# A nanobody against a bacterial carboxymuconolactone decarboxylase family protein

The binder covers a helical surface of its target, a bacterial carboxymuconolactone decarboxylase family protein, where aliphatic and aromatic side chains lie among polar and charged ones. All structures and binding effects described here are computed, not measured.

Target sequence: MEQALAQLLRLRVAQINNCSYCLLVHHAAARTADIPPSKIETLTAWWETHLFTEEERAALAYAEALTRAADATVNSRIQEAHDRMATHFTEDEILEIAAVVINMNIWTRLKLAEGAMPTTAPPV

Starting nanobody: QVQLQESGGGLVQAGGSLRLSCAVSGIIFELYWMYWYRQAPGKQRELVAIIISEDLALYADSAKGRFTISRDNTKNTVYLQMDNLKPEDTAVYYCNADNSFAEYWGQGTQVTVSS

Backbone model:
């Protein structure tokens, strides 16, 4: 899986979960992966711009659906998001993307539970 | 110092079996998802299997029904049991540990399946 896509998705998961520690780490990781600043700056509203490719838009929608799975209105549409992924990605690629998103959700929630409230930028 | 050390590769005839091991040190092993990847000559690295916990594993299509990933959290070791091997399984197999903040790779172990 491409590093740029993985970091884009991880950063989006950090934003949805409101994890400030994760935001600091994954903004730095996105820059290291050479994600353009304009994509980073508009990521919270990715559907309101043409800066993201159709593949990226499908993956972002999928990541949002997985991250918000506890919301019944979103949960009922996860298969729809998966069907959209299938137009761009193979089953193995979808598995890898799902793993990236779910793994990031687990660790973001661990950081929130830990109470990791940064006072300085954390080391990468 | 985080170290991932694969072992168990080698030459095997088609239809044979191998068991790969990856010994892990320098991390809290239970907190990491463990992965096996492989890379054949001239091809991109591809996912083989993921193990999240001792009871939860996921497989790429190429591995389903033939390969089994497992982990022993008391030994900080992940395994890949490969059965009914085919020449197309010939590759360098890599162990990977990932927690979304840090990612570690082993040096790889060669698996060669002769016809």
């Amino acid at each position: 899986m491409e590093q740029a896509l993985a970091q884009l998705l991880r950063l989006r998961v950090a934003q949805i979960n409101n994890c400030s520690y994760c935001l600091l780490v994954h903004h730095a990781a996105a820059r290291t992966a050479d994600i353009p600043p304009s994509k980073i700056e508009t990521l919270t509203a990715w559907w309101e711009t043409h800066l993201f490719t159709e593949e990226e838009r499908a993956a972002l929608a999928y990541a949002e659906a997985l991250t918000r799975a506890a919301d019944a209105t979103v949960n009922s549409r996860i298969q729809e998001a998966h069907d959209r992924m299938a137009t761009h990605f193979t089953e193995d690629e979808i598995l890898e993307i799902a793993a990236v998103v779910i793994n990031m959700n687990i660790w973001t929630r661990l950081k929130l539970a830990e109470g990791a409230m940064p006072t300085t930028a954390p080391p990468v | 110092q985080v170290q991932l050390q694969e072992s168990g590769g080698g030459l095997v005839q088609a239809g044979g079996s191998l068991r790969l091991s990856c010994a892990v040190s320098g991390i809290i092993f239970e907190l990491y998802w463990m992965y096996w990847y492989r890379q054949a000559p001239g091809k991109q690295r591809e996912l083989v299997a993921i193990i999240i916990s001792e009871d939860l594993a996921l497989y790429a299509d190429s591995a389903k029904g033939r390969f089994t990933i497992s982990r022993d959290n008391t030994k900080n070791t992940v395994y890949l049991q490969m059965d009914n091997l085919k020449p197309e399984d010939t590759a360098v197999y890599y162990c990977n540990a990932d927690n979304s903040f840090a990612e570690y790779w082993g040096q790889g172990t060669q698996v060669t399946v002769s016809s």

Numbering runs sequentially along each chain, not by an antibody scheme. Initially, the binder's CDR1 loop meets the target between Ala99 and Trp107, while CDR2 and the framework lie near target Asp92, Leu95 and Glu96. CDR3 reaches target Arg10 and the stretches Tyr21–His26 and Asn103–Lys111. Each round alters the best design so far and is compared with it, and changes carry forward only when the prediction improves.

## Round 1: Leu58→Ile + Tyr59→Lys + Phe101→Lys

The model suggests that these changes leave affinity lower than before. No reliable bound structure emerges. Binder Phe101 originally rests against target Tyr21, Cys22, Val25, His26, Trp107 and Lys111, and a lysine might be repelled by Lys111. The changes beside target Leu95 could also contribute.

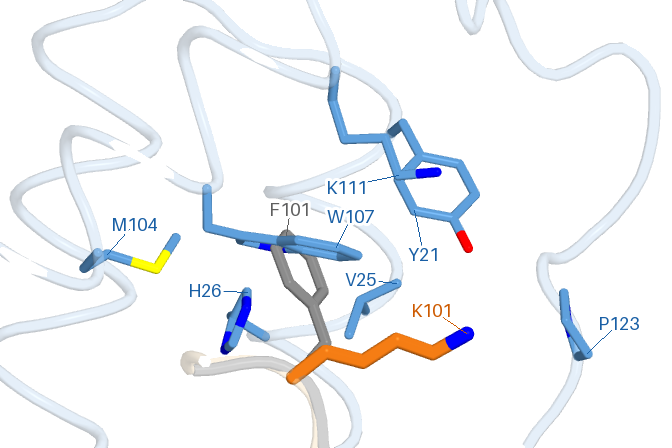
Phe101→Lys, with the old side chain gray, the new one orange, and target residues including Tyr21, Trp107 and Lys111 blue. Only one of the repeated predictions is pictured each time, with dashes for its possible hydrogen bonds; the text follows the consensus of the predictions, so the two can differ.

## Round 2: Trp33→Tyr + Asp98→Glu + Phe101→Leu

This combination is predicted to weaken binding. Binder Trp33 covers target Ala99, Ile102, Asn103 and Ile106, while binder Asp98 forms a salt bridge with target Arg10 and hydrogen-bonds to target Asn103. The new contacts are uncertain, but each change preserves broad chemical character, so shape may matter.

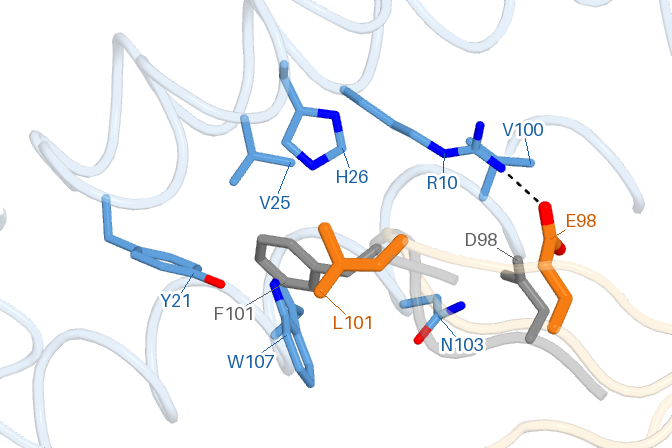
Phe101→Leu + Asp98→Glu beside target Arg10, Tyr21 and Trp107.

## Round 3: Asp98→Asn + Ser100→Val

If these changes are made, the binder is expected to bind worse. Its placement is unresolved, but lost polar interactions are a plausible cause. Asparagine lacks the charge that pairs with target Arg10, and valine lacks the hydroxyl of binder Ser100, which hydrogen-bonds to the backbone of target Met104.

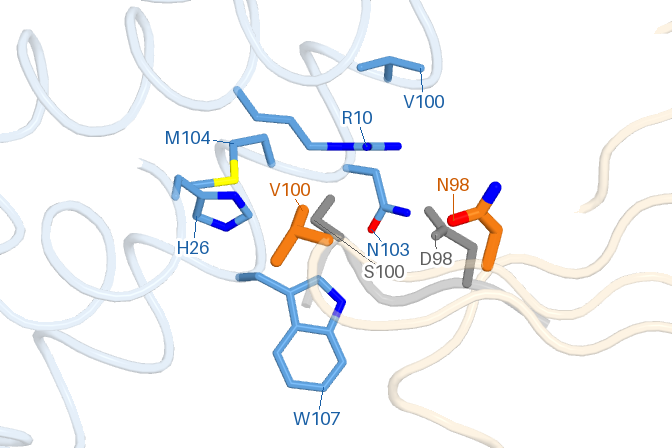
Ser100→Val + Asp98→Asn with target Arg10, Asn103 and Met104.

## Round 4: Trp33→Arg + Tyr59→Phe

With this pair, the predicted grip is far worse, and the model cannot place the binder reliably. Arginine would bring a charge to the largely nonpolar patch around target Ile102. That seems more disruptive than removing a hydroxyl from binder Tyr59, which only grazes target Leu95, although the effects are not separated.

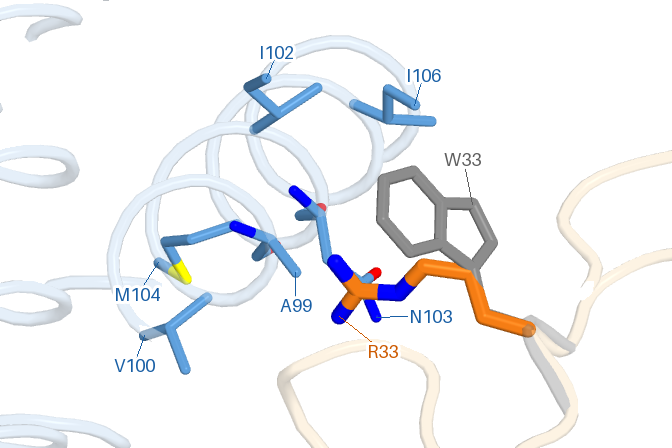
Trp33→Arg, overlaid on the earlier design's pose, with target Ala99, Ile102 and Ile106.

## Round 5: Leu31→Trp + Tyr59→Phe + Asp98→Thr

The model suggests that these changes lower affinity. The new geometry is uncertain. Tryptophan may be too bulky where binder Leu31 leans on target Trp107, and threonine cannot preserve the salt bridge to target Arg10.

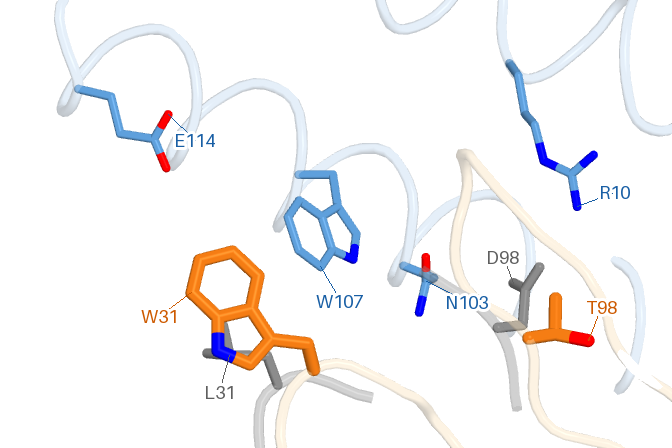
Asp98→Thr + Leu31→Trp near target Arg10, Asn103 and Trp107.

## Round 6: Trp33→Ser + Asn99→Asp

These changes weaken predicted binding and yield no dependable structure. Serine probably leaves the patch around target Ile102 uncovered, while aspartate would put a charge where binder Asn99 lies against target Trp107.

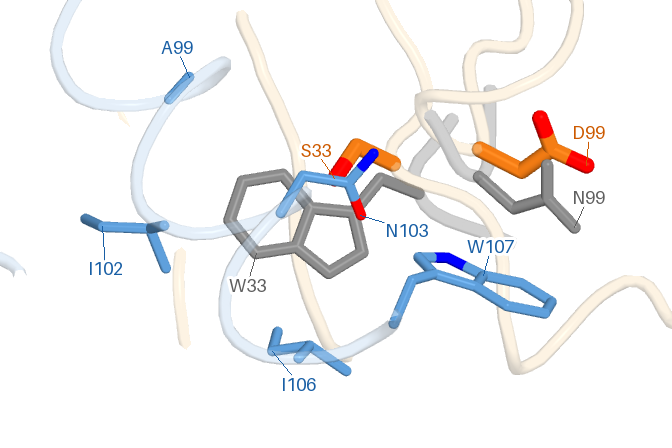
Trp33→Ser + Asn99→Asp with target Ile102, Ile106 and Trp107.

## Round 7: Trp33→His + Tyr35→Phe

Once these changes are made, the binder is expected to bind worse. Its contacts cannot be assigned, but histidine, smaller and more polar than tryptophan, may cover the target's isoleucines poorly. Binder Tyr35 originally only brushes target Ala99 and Asn103.

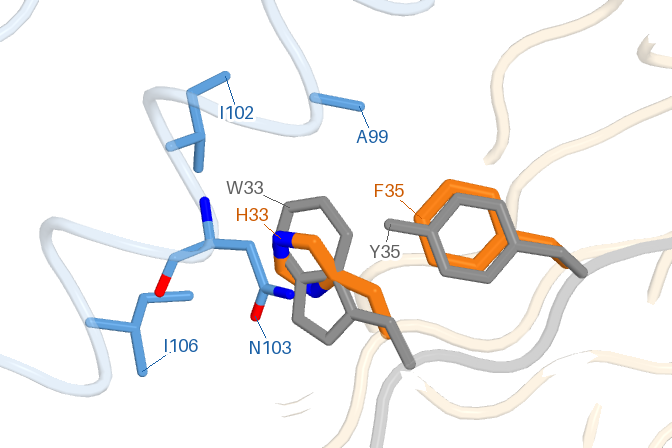
Trp33→His + Tyr35→Phe beside target Ala99, Ile102, Asn103 and Ile106.

## Round 8: Leu31→Tyr + Trp33→His

With these changes, the modelled grip is worse and the binder's position unclear. Histidine at binder position 33 is shared with the previous round, which points toward the missing tryptophan, though tyrosine might also crowd target Trp107.

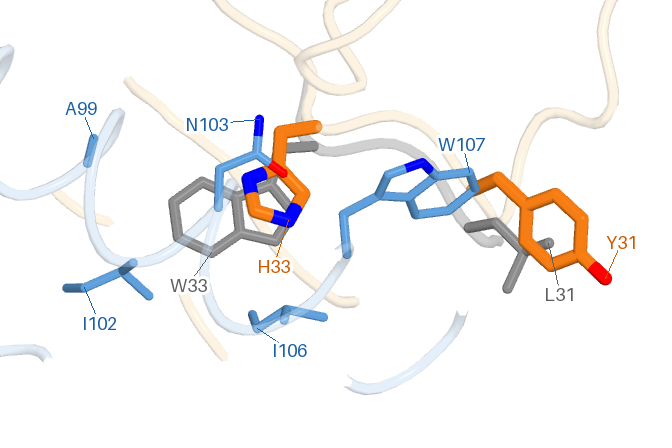
Trp33→His + Leu31→Tyr with target Ile102, Ile106 and Trp107.

## Round 9: Tyr59→Phe + Asp98→Asn + Asn99→Tyr

The model suggests that this set reduces affinity. Without a trustworthy structure, the explanation is tentative: the charge facing target Arg10 disappears, and a large ring must fit beside target Trp107.

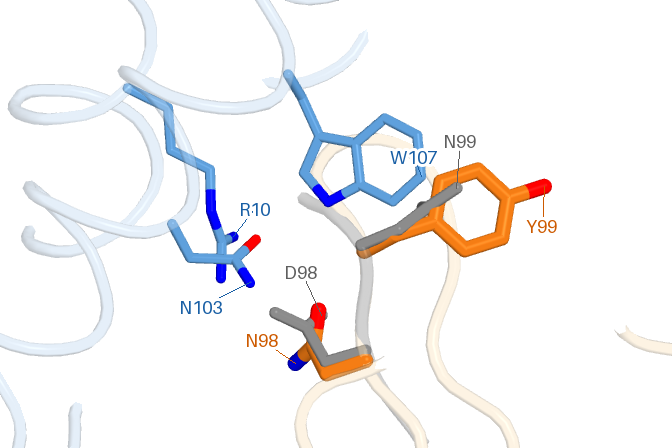
Asp98→Asn + Asn99→Tyr near target Arg10, Asn103 and Trp107.

## Round 10: Ser100→Asn + Phe101→Asp

This pair is predicted to weaken binding, and the bound arrangement remains unsettled. Asparagine may not reproduce serine's hydrogen bond to target Met104, and burying aspartate near target Val25 and Trp107 would cost it favorable interactions with water.

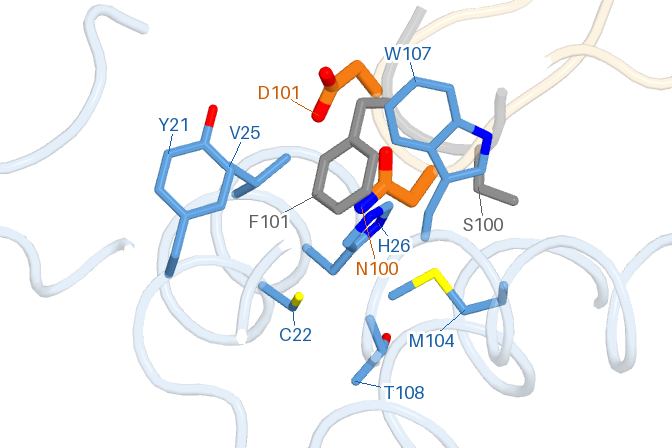
Ser100→Asn + Phe101→Asp with target Val25, Met104 and Trp107.

## Round 11: Leu31→Val + Asp98→Glu + Ser100→Tyr

If these changes are made, binding is expected to worsen. The model offers no firm contacts. Glutamate keeps the charge but may be too long to meet target Arg10 well, and tyrosine may not fit against target Met104.

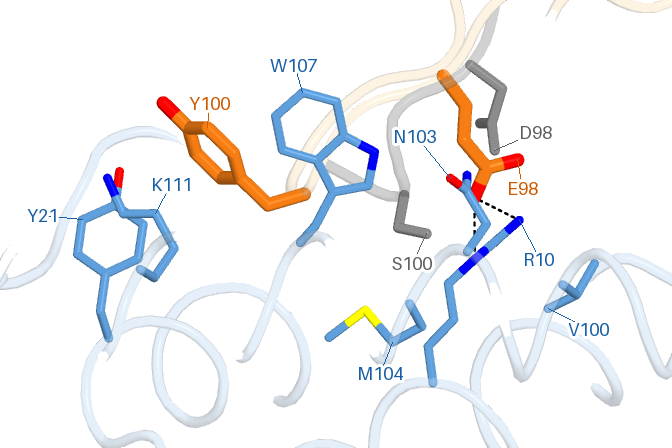
Ser100→Tyr + Asp98→Glu beside target Arg10, Asn103 and Met104.

## Round 12: Leu58→Ser + Asn99→Ser + Phe101→Arg

With this set, the predicted grip loosens, and the binder's orientation is uncertain. The serines offer less surface to target Leu95 and Trp107, while arginine may be repelled by target Lys111.

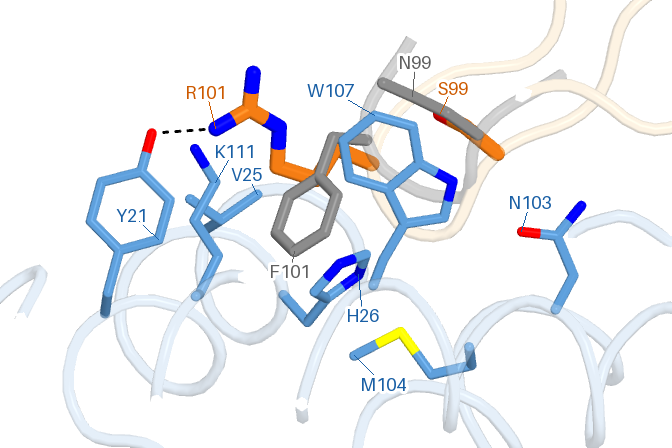
Phe101→Arg + Asn99→Ser with target Tyr21, Trp107 and Lys111.

## Round 13: Tyr35→His + Phe101→Asn

The model suggests that these changes leave affinity about where it was, so they are not kept. Binder His35 makes no stable contact, and binder Asn101 retains only target Trp107 among the phenylalanine's partners. Binder Ser100 gains contact with that tryptophan as Leu31 loses it, and binder Asp98 loses a hydrogen bond to target Asn103. The contacts do not explain this tolerance, but the ring appears dispensable in this pairing.

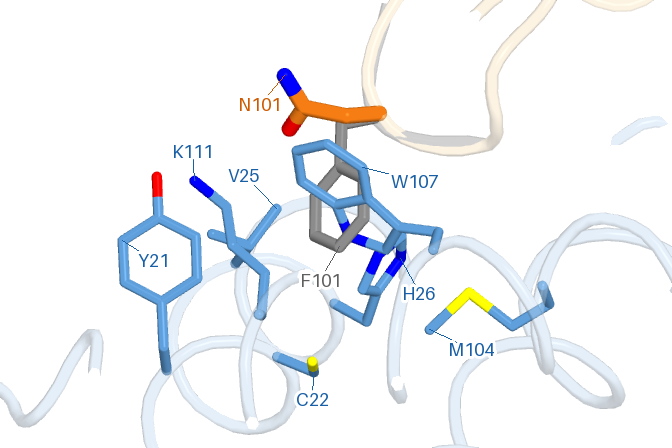
Phe101→Asn near target Tyr21, Val25, His26 and Trp107.

## Round 14: Leu58→Arg + Asp98→Thr + Phe101→Arg

This combination is predicted to weaken binding greatly, and no credible complex emerges. It removes the acid that pairs with target Arg10 and would add positive charges near target Leu95 and Lys111. These penalties may accumulate.

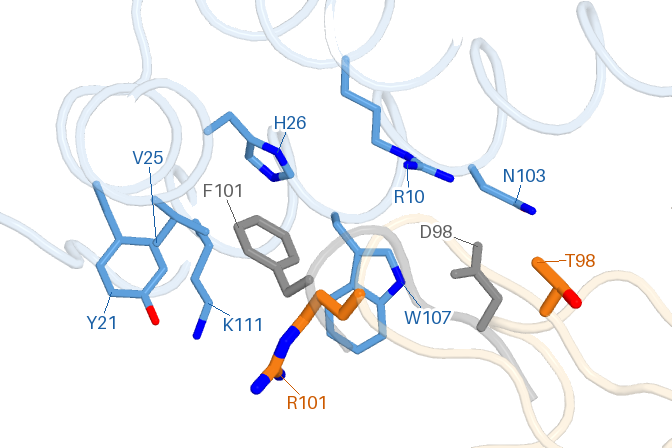
Phe101→Arg + Asp98→Thr with target Arg10, Trp107 and Lys111.

## Round 15: Trp33→Gln + Asp98→Glu + Phe101→Val

After these changes, the binder is expected to bind worse. The new interface is undetermined, but lost aromatic cover over target Ile102 and a longer acid facing target Arg10 are both plausible causes.

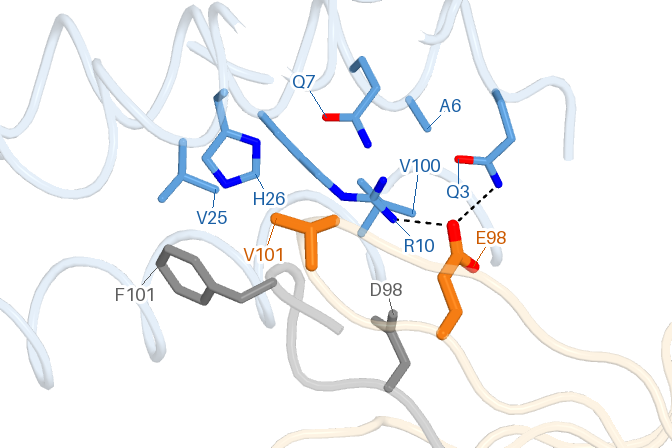
Phe101→Val + Asp98→Glu beside target Arg10, Val25 and His26.

## Round 16: Ile28→Thr + Leu31→Thr

With this pair, the binder is predicted to grip better and becomes the best design so far. Binder position 28 has no lasting target contact before or after, and Thr31 rests on target Trp107 as leucine did. Binder Phe101 loses its contact with target Cys22. These contacts do not explain the gain, though small polar residues may suit a partly exposed loop.

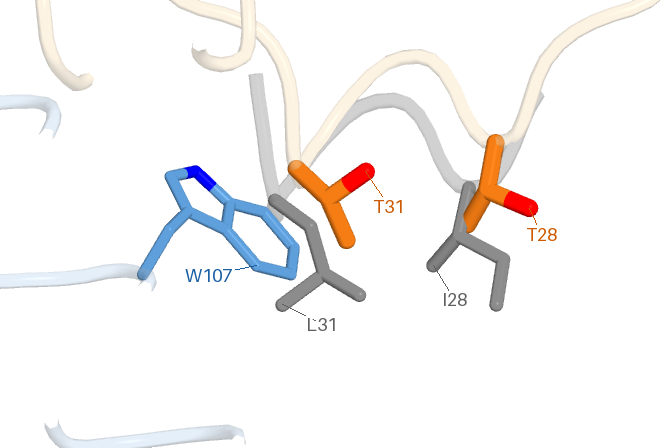
Leu31→Thr + Ile28→Thr with target Trp107.

## Round 17: Tyr35→Ser + Ser100→Ala + Glu103→Ile

The model suggests that these changes lower affinity relative to the round 16 design, so they are dropped. Binder Ala100 nestles against target Asn103, Met104 and Trp107 but lacks serine's hydrogen bond, a possible cause. Binder Ser35 has no stable partner, and binder position 103 trades a glancing contact with target Gln3 for one with Arg10.

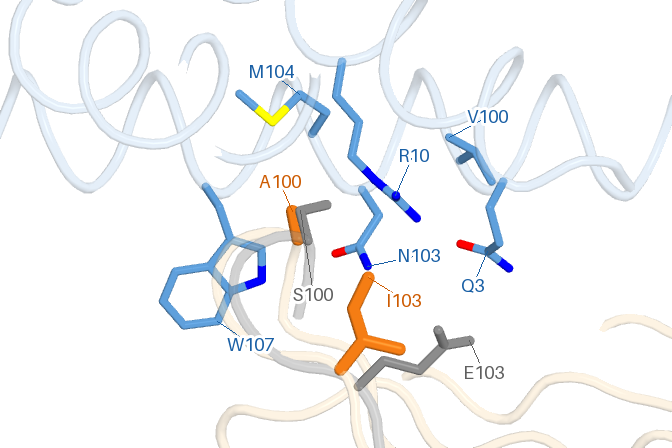
Ser100→Ala + Glu103→Ile near target Gln3, Arg10 and Met104.

## Round 18: Thr31→Asp + Leu58→Phe + Glu103→Tyr

These changes are predicted to strengthen binding and are kept. Binder Tyr103 lies against target Gln3, which glutamate hardly reached. Binder Phe58 maintains the contact with target Leu95, now joined by binder Ile50, while binder Asp31 stays on target Trp107. Fuller packing may explain the gain, but no single change can be credited.

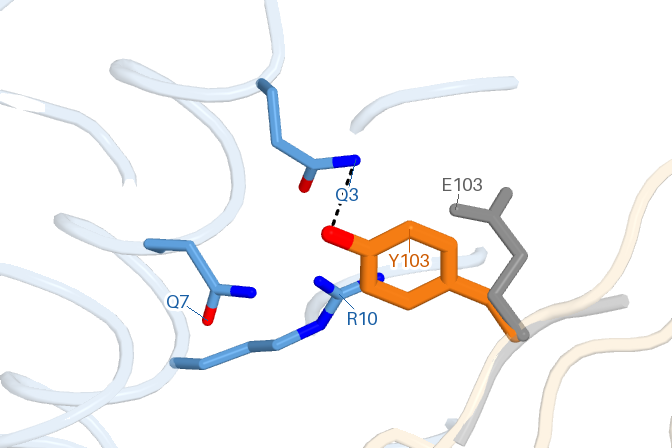
Glu103→Tyr with target Gln3, Gln7 and Arg10.

## Ile28→Thr + Leu31→Asp + Leu58→Phe + Glu103→Tyr

The best design overall carries these changes from rounds 16 and 18. Its predicted binding is far better than the starting nanobody's, and its interface is modelled with moderate confidence.

Final nanobody: QVQLQESGGGLVQAGGSLRLSCAVSGITFEDYWMYWYRQAPGKQRELVAIIISEDLAFYADSAKGRFTISRDNTKNTVYLQMDNLKPEDTAVYYCNADNSFAYYWGQGTQVTVSS

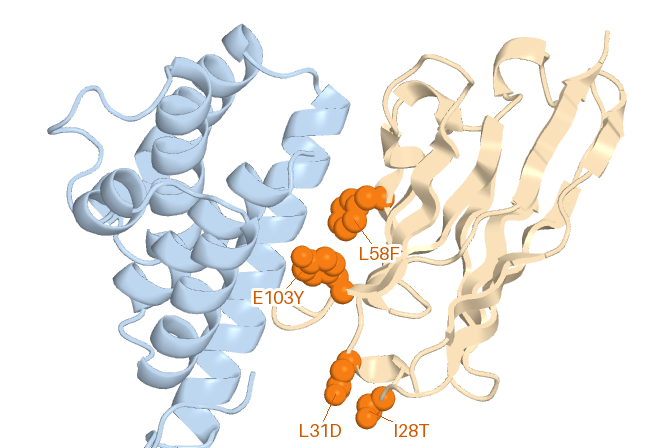
The whole final complex, with the target pale blue, the binder pale orange, and side chains that differ from the start as orange spheres.

## What the target wants from a binder

The predictions favor keeping binder Trp33 as a broad ring over target Ala99, Ile102 and Ile106, binder Asp98 as a short acid facing target Arg10, and binder Ser100 as a small hydrogen-bonding partner for target Met104. Every variant altering one of these fares worse, although each also carries other changes. Binder Phe101 makes broad contact around target Trp107, yet neutral asparagine is tolerated there alongside Tyr35→His. In the binder's framework, Tyr37 hydrogen-bonds to target Glu96 and Leu47 meets target Leu95, though neither is varied.

Around this core, the predictions favor, in combination, small polar or acidic residues at binder position 31, threonine at 28, and aromatic rings at 58 and 103, facing target Leu95 and Gln3 respectively. They argue against large rings at binder position 31, replacing Asn99, and charges at 101. The largest predicted losses come in variants that bring arginine to the nonpolar contacts at binder positions 33 or 58.